Q: What surface does the nanobody cover on its target, inosine-5'-monophosphate dehydrogenase from Alphaproteobacteria?

The target sequence: MLIRDILKKKGNKTITTSKETKIVDIAHILAKENIGAIVILEKEKVIGILSERDVVRGFIQKKSVRNTEVQELMTKNVFTCGLEDNNEDLLTLMVTKHFRHLPVIDKGKLVGVVSIGDLVKDRTKRLKKEIDQLKSYVTKSY

The starting nanobody: QVQLVESGGGLVQPGRSLRLSCAASGYDISYAVMAWYRQAPGKQRELVASITPLSTTNYADSVKGRFTISRDNGKNTVYLQMNSLKPEDTAVYYCNVNATDYWGQGTQVTVSS

Computed backbone of the complex, before any changes:
């Protein structure tokens, strides 16, 4: 229903990094934490986001992968959402605008990250329950 | 580079209305949570209102029912309609791309008899 509910289920743990972190270290973090993107903070402010795709691009395009920093590859104009946004409407926005990950902002602070997979998983689970309830109603004998 | 320019402040009597505008350049507000903050002399800056890309709004308790935040993505502009103004609304009002250091210069609102 709301993004607040998605974050509650996911656990509000948010993995972040600084702009000077090397992309090779980011690759390890993404794999270890099983996440597809990481938010970059400076003095608790969102300054960028970096995805697995961005890291792969960096490995291909940069002469010195070891020395390449997050700030060289991160997306700086970061799209965000709020806790009270509806997950169906946000999923439509993410598909339409081709975003796979969005930072969640509440009262001027980063409170989490949602992925398109998180929203699809929630939609699928909710639809399954609705189908099962309808099947139960339809097959109920008197 | 990102610039936010607030306008529409002024001196008004209690009970009157003002409409603040925040014109953005170098940033597409259609994808971001936008916010209005205010700071009265000697006080910390406080969140007044926010609006998400999906137009979900949130308001400080002190302004609920009197203030309305809105956005016009075609003009890349955020608005704050302030009705039934009170002396305690006196402050410099700032526009912000929320959770960032992108701030406007501020516009003064003074509510006085």

A: It covers loops from the target's Lys76 to Asn86, a helix bearing Leu90 and Leu93, and strands around Val46 and Ile105. Numbering is sequential along each chain, not an antibody scheme. All structures and binding outcomes here are computed, not measured.

Q: The first design pairs T56V with T100A. The binder's Thr56, in CDR2, touches the target's Glu84 and hydrogen-bonds to Asp85; Thr100, in CDR3, grazes Lys45 and Val46. Is it worse at binding than the start?

A: Yes, it is predicted to be far worse, with no reliable pose. Valine lacks the hydroxyl that bonds to Asp85, a plausible cause, though either replacement could be responsible.

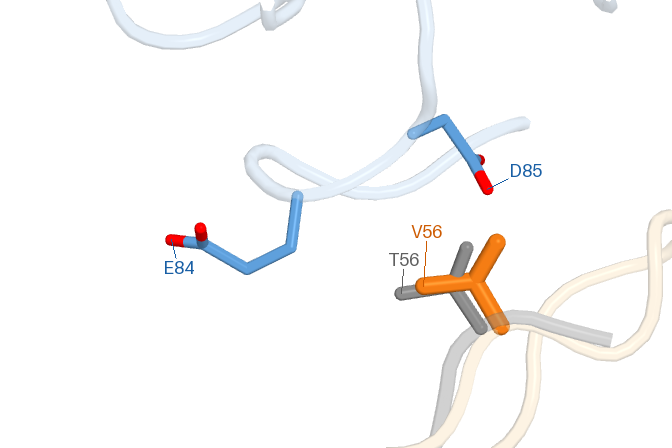
T56V beside the target's Glu84 and Asp85, with the old side chain gray, the new one orange and target residues blue. Throughout, dashed lines are the polar contacts of just the one model drawn; the description keeps to bonds found in a majority of the models.

Q: How would you categorise P53T with T100L? The binder's Pro53 only brushes the target's Thr80, and Thr100 is as before.

A: Strongly affinity-reducing, by prediction, and no convincing complex forms. Proline may hold CDR2 in shape, but its effect cannot be separated from that of losing Thr100.

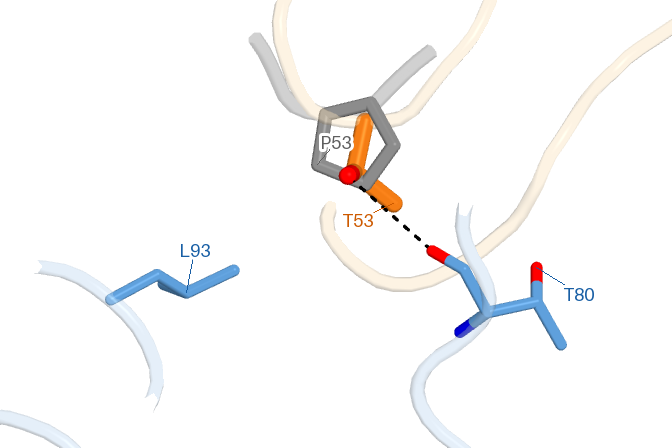
P53T near the target's Thr80 and Leu93.

Q: The binder's Leu54 lies against the target's Asp85, Asp89, Leu90 and Leu93. Asn98 touches Ile105 and Gly108, hydrogen-bonding to the latter's backbone. True or false: L54M with N98S would cost binding.

A: False; the predicted gain is large, and this becomes the current lead. Met54 keeps those neighbours except Leu93, while Ser98 hardly reaches Ile105 and Gly108. The reduced contacts do not explain the gain, and neither replacement can yet be credited.

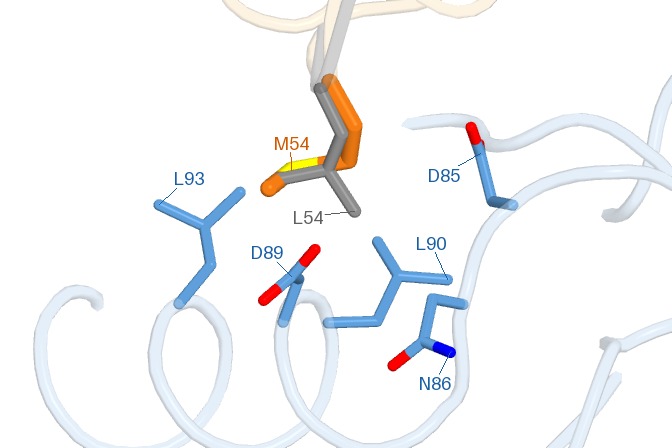
L54M among the target's Asp85, Asp89, Leu90 and Leu93.

Q: Is M54K with S98V harmful or helpful? It replaces that same methionine on the target's helix and the lightly touching serine.

A: Very harmful, the prediction suggests, leaving no dependable pose. Lysine may bring charge too near the target's Leu90, or branched valine may fit poorly by Gly108.

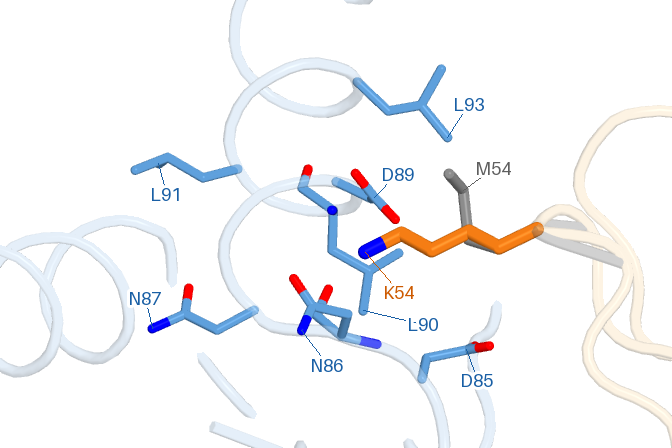
M54K laid onto the earlier design's pose, near the target's Asp85, Asp89 and Leu90.

Q: Should Y31M go into affinity maturation? In the current lead, CDR1's Tyr31 rests on the target's Phe79 and Lys97, hydrogen-bonds to Lys97, and pairs backbones with Thr80.

A: Yes; it boosts predicted binding and joins the current lead. Met31 gives up the Lys97 hydrogen bond, keeps the rest, and adds Leu93 and Phe99. A flexible, nonpolar chain probably suits this hydrophobic patch better.

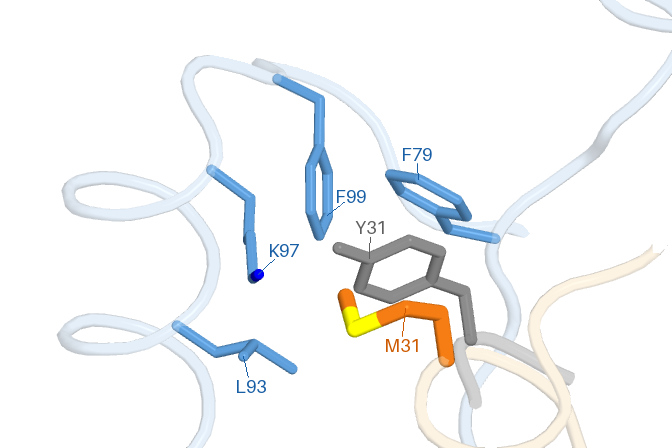
Y31M among the target's Phe79, Leu93, Lys97 and Phe99.

Q: The binder's Thr52 touches and hydrogen-bonds to the target's Asp85. Is T52D worse at binding than the current lead?

A: Yes, far worse in the model, which finds no trustworthy pose. A hydrogen-bond donor becomes a negative charge beside Asp85 and Glu84, so repulsion is likely.

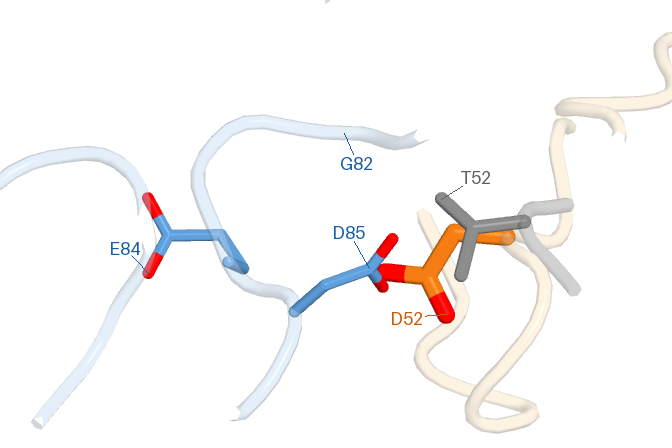
T52D near the target's Gly82, Glu84 and Asp85.

Q: Categorise D101Y. The binder's Asp101 just skims the target's Lys45.

A: Affinity-neutral, as computed, so it is not kept. Tyr101 reaches the target's Glu42, Lys45 and Ile47 and bonds to the Glu42 backbone, while the binder's Gly26 gains a backbone bond to Asn77. These peripheral additions seem to bring no net benefit.

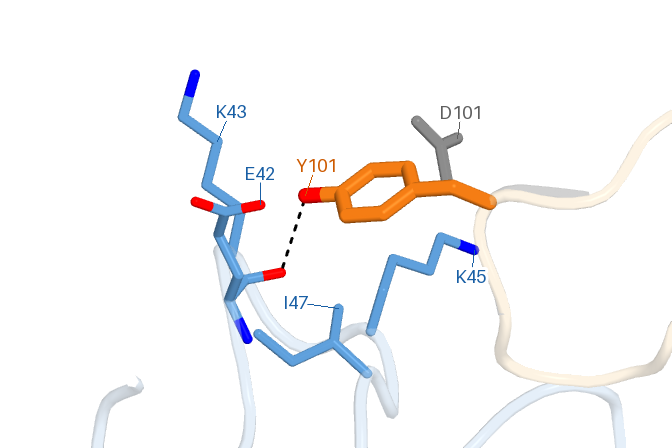
D101Y beside the target's Glu42, Lys45 and Ile47.

Q: The binder's Tyr27 leans on the target's Asn77 and hydrogen-bonds to the Val78 backbone. True or false: Y27Q would cost binding.

A: False; predicted binding is retained, though the current lead keeps tyrosine. Gln27 hydrogen-bonds to Asn77 instead, so one polar contact may substitute for another.

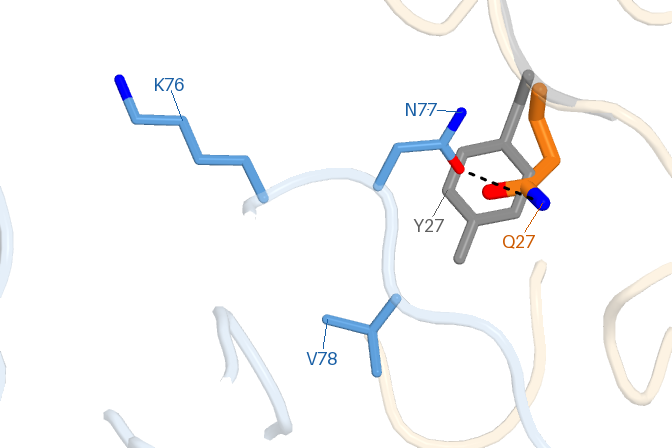
Y27Q by the target's Lys76, Asn77 and Val78.

Q: Is the reversion M54L harmful or helpful? The binder's Met54 touches the target's Asp85, Asp89 and Leu90.

A: Helpful, according to the prediction, and it enters the current lead. Leu54 regains Leu93, probably fitting the helix more snugly. This suggests that N98S drove the earlier paired gain, although position 31 has changed since.

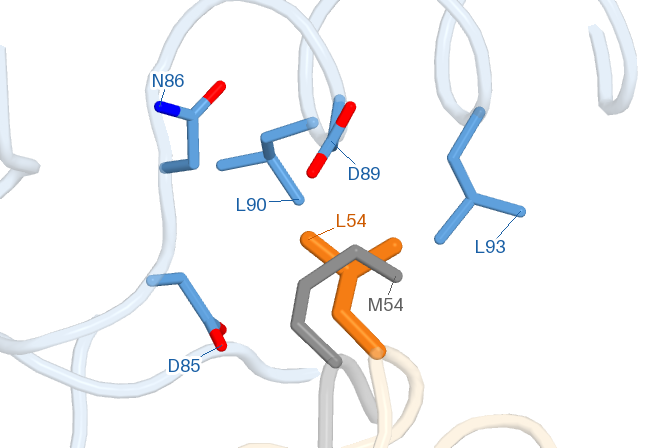
M54L against the target's Asp85, Asp89, Leu90 and Leu93.

Q: Should S30N go into affinity maturation? The binder's Ser30 makes no lasting contact with the target.

A: It is optional; predicted binding seems unaffected, and serine stays. Asn30 makes no lasting contact either, which probably explains the tolerance.

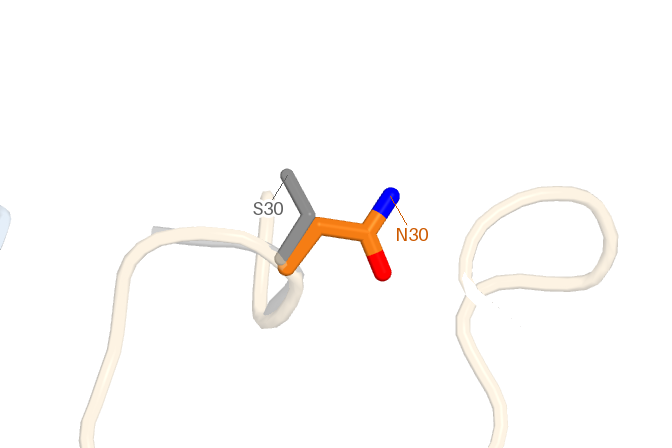
S30N, with no target residue close enough to draw.

Q: Take L54P with T56I. The binder's Leu54 sits on the target's helix, and Thr56 touches Glu84 and bonds to Asp85. Is this design worse than the current lead?

A: Yes, predicted binding is far worse, without a credible pose. Proline could distort CDR2 and shorten its reach, while isoleucine cannot donate the bond to Asp85. Either might suffice.

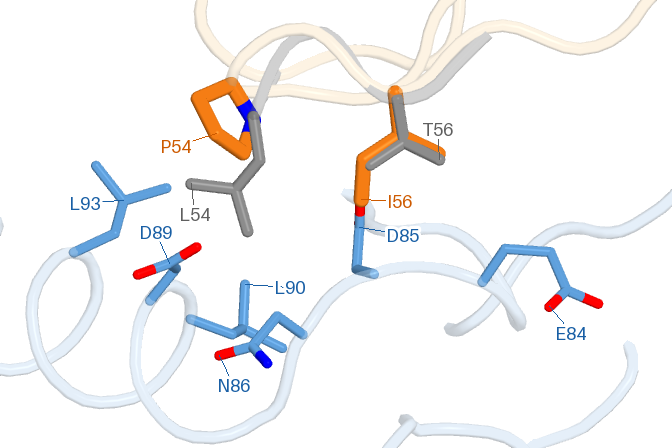
L54P and T56I laid onto the earlier design's pose, near the target's Glu84, Asp85, Leu90 and Leu93.

Q: Categorise M31L with L54Y. The binder's Met31 now contacts the target's Phe79 and Phe99 and pairs backbones with Thr80; Leu54 still meets Leu90, Leu93 and the two aspartates.

A: Sharply affinity-reducing in the prediction, with no settled pose. Tyrosine may crowd the helix, or leucine may fit the phenylalanines poorly; this design cannot tell which.

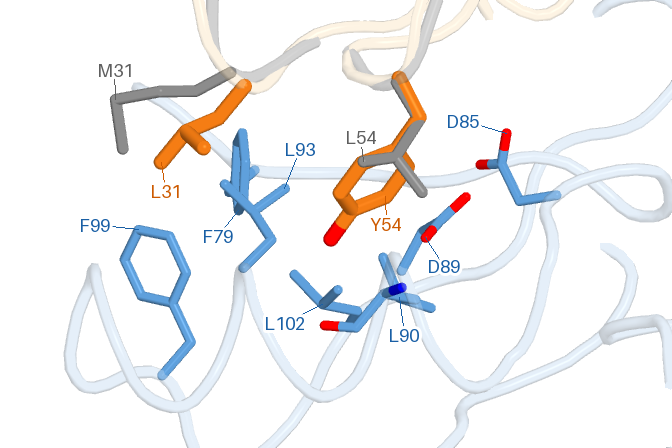
M31L and L54Y laid onto the earlier design's pose, near the target's Phe79, Leu90, Leu93 and Phe99.

Q: True or false: L54I, at that same helix contact, would cost binding.

A: False; binding is expected to hold, and the current lead is unchanged. Ile54 touches the same target residues, Leu93 included, so similar size and hydrophobicity appear sufficient.

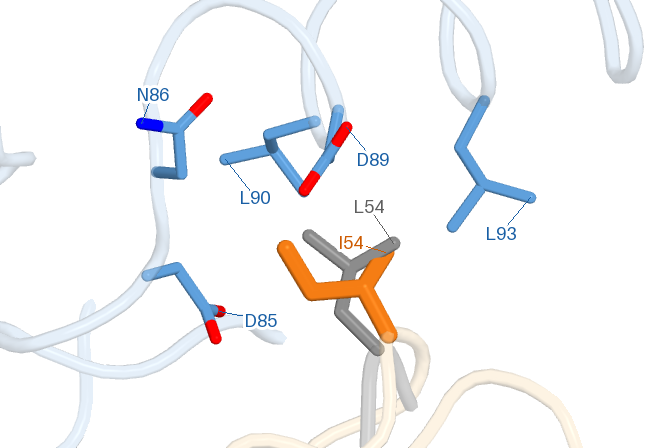
L54I against the target's Asp85, Asp89, Leu90 and Leu93.

Q: Is T52R harmful or helpful? It replaces the binder threonine that bonds to the target's Asp85.

A: Very harmful, as modelled. Arg52 touches the target's Gly82, Glu84 and Asp85 but loses the hydrogen bond. The binder's Thr56 loses its hold on Glu84 and Asp85, and Pro53 shifts from Thr80 to Cys81. Despite its complementary charge, arginine's bulk seems to displace CDR2.

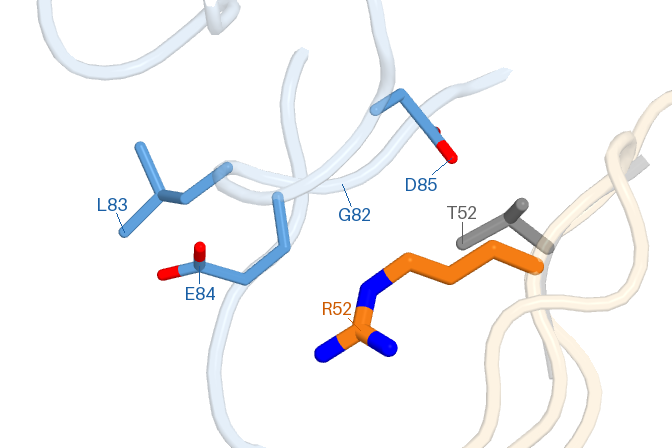
T52R near the target's Gly82, Glu84 and Asp85.

Q: Should L54Y alone go into affinity maturation, replacing the leucine that meets the target's Leu90 and Leu93?

A: No; it severely undermines predicted binding, and no reliable pose emerges. The ring is probably too large. This could account for the earlier paired loss, leaving the effect of M31L unknown.

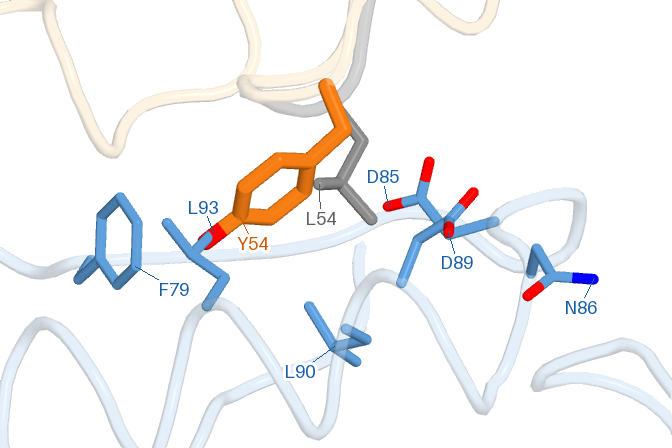
L54Y laid onto the earlier design's pose, near the target's Asp85, Leu90 and Leu93.

Q: Is L54T, at the same helix contact, worse at binding than the current lead?

A: Yes, predicted to be worse, though less drastically than tyrosine. Thr54 adds a hydrogen bond to the target's Asp85 but misses Leu93, and the binder's Asp28 loses its backbone bond to Asn77. As with methionine, missing Leu93 appears costly.

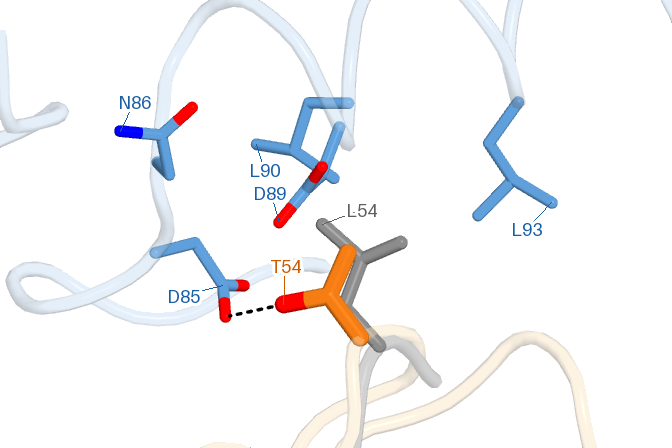
L54T beside the target's Asp85, Asp89, Leu90 and Leu93.

Q: Categorise S98Y. The binder's Ser98 makes only glancing contact with the target's Ile105 and Gly108.

A: Strongly affinity-reducing, by prediction. Tyr98 spreads from Ile105 to Gly108 and bonds to the Lys107 and Gly108 backbones, but the binder's Val33 loses Ile105 and its framework Leu47 loses Lys107. The ring may wedge the surfaces apart.

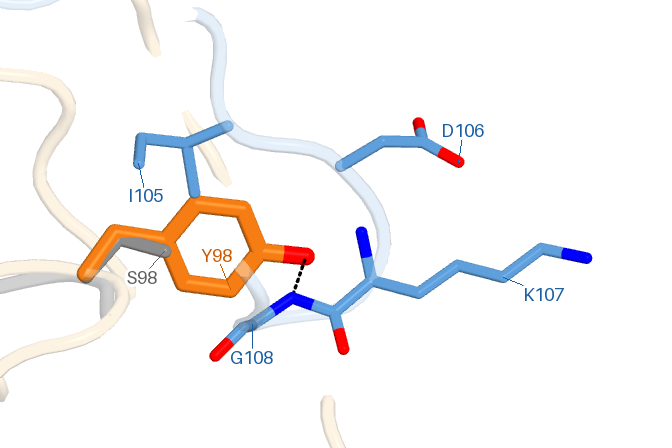
S98Y against the target's Ile105, Asp106, Lys107 and Gly108.

Q: The binder's Ala99 pairs backbones with the target's Val46 and touches Ile105 and Lys109. True or false: A99L would cost binding.

A: True; much predicted binding is lost. Leu99 keeps those contacts and adds packing on Val46, Gly108 and Leu110, while the binder's Ser98 settles against Ile105. However, its Tyr27 and Asp28 both lose the target's Asn77, suggesting that the added bulk tilts the nanobody.

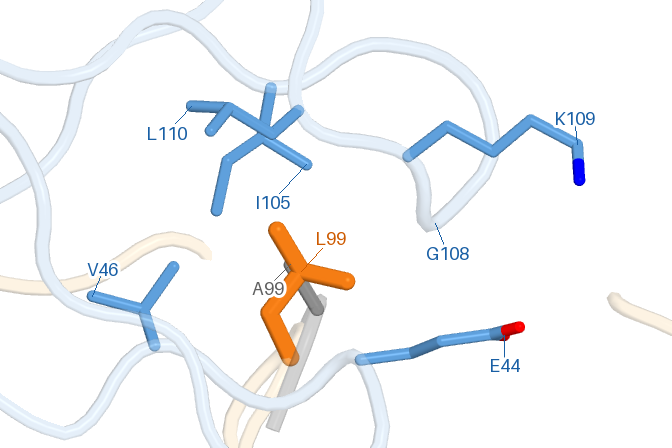
A99L among the target's Val46, Ile105, Lys109 and Leu110.

Q: Which design is best overall?

A: The one carrying Y31M and N98S, with Leu54 restored. It is predicted to bind far better than the start, with a confidently modelled interface.

Its sequence: QVQLVESGGGLVQPGRSLRLSCAASGYDISMAVMAWYRQAPGKQRELVASITPLSTTNYADSVKGRFTISRDNGKNTVYLQMNSLKPEDTAVYYCNVSATDYWGQGTQVTVSS

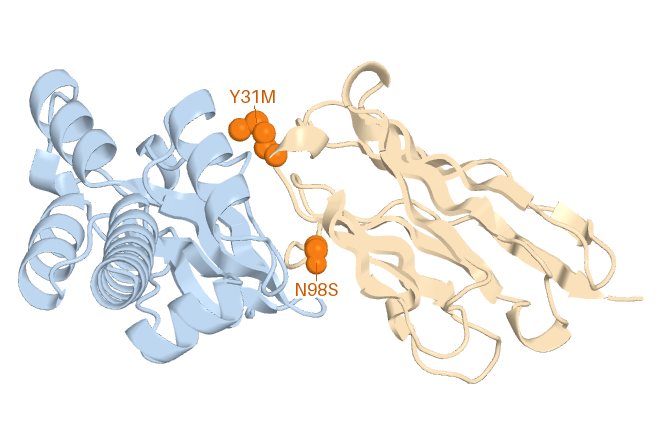
The whole final complex, target pale blue and binder pale orange, with side chains that differ from the start as orange spheres.

Q: What does this target want from a binder?

A: The predictions favor nonpolar side chains of moderate size on its hydrophobic patches: methionine at binder position 31 against Phe79 and Phe99, and leucine or isoleucine at 54, reaching Leu90 and Leu93. They favor a small hydrogen-bond donor at 52 for the target's Asp85, and probably another at 56, although Thr56 is only replaced in pairs.

Near the target's Ile105 and Gly108, they favor small residues, Ser98 and Ala99. Backbone bonds from the binder's Met31 and Val33 to Thr80, and from Ala99 to Val46, appear to anchor the pose, while binder positions 27, 30 and 101 tolerate the replacements tried.

They disfavor aspartate or arginine at 52, tyrosine or threonine at 54, and bulk at 98 or 99, where new local contacts come at the expense of others across the interface.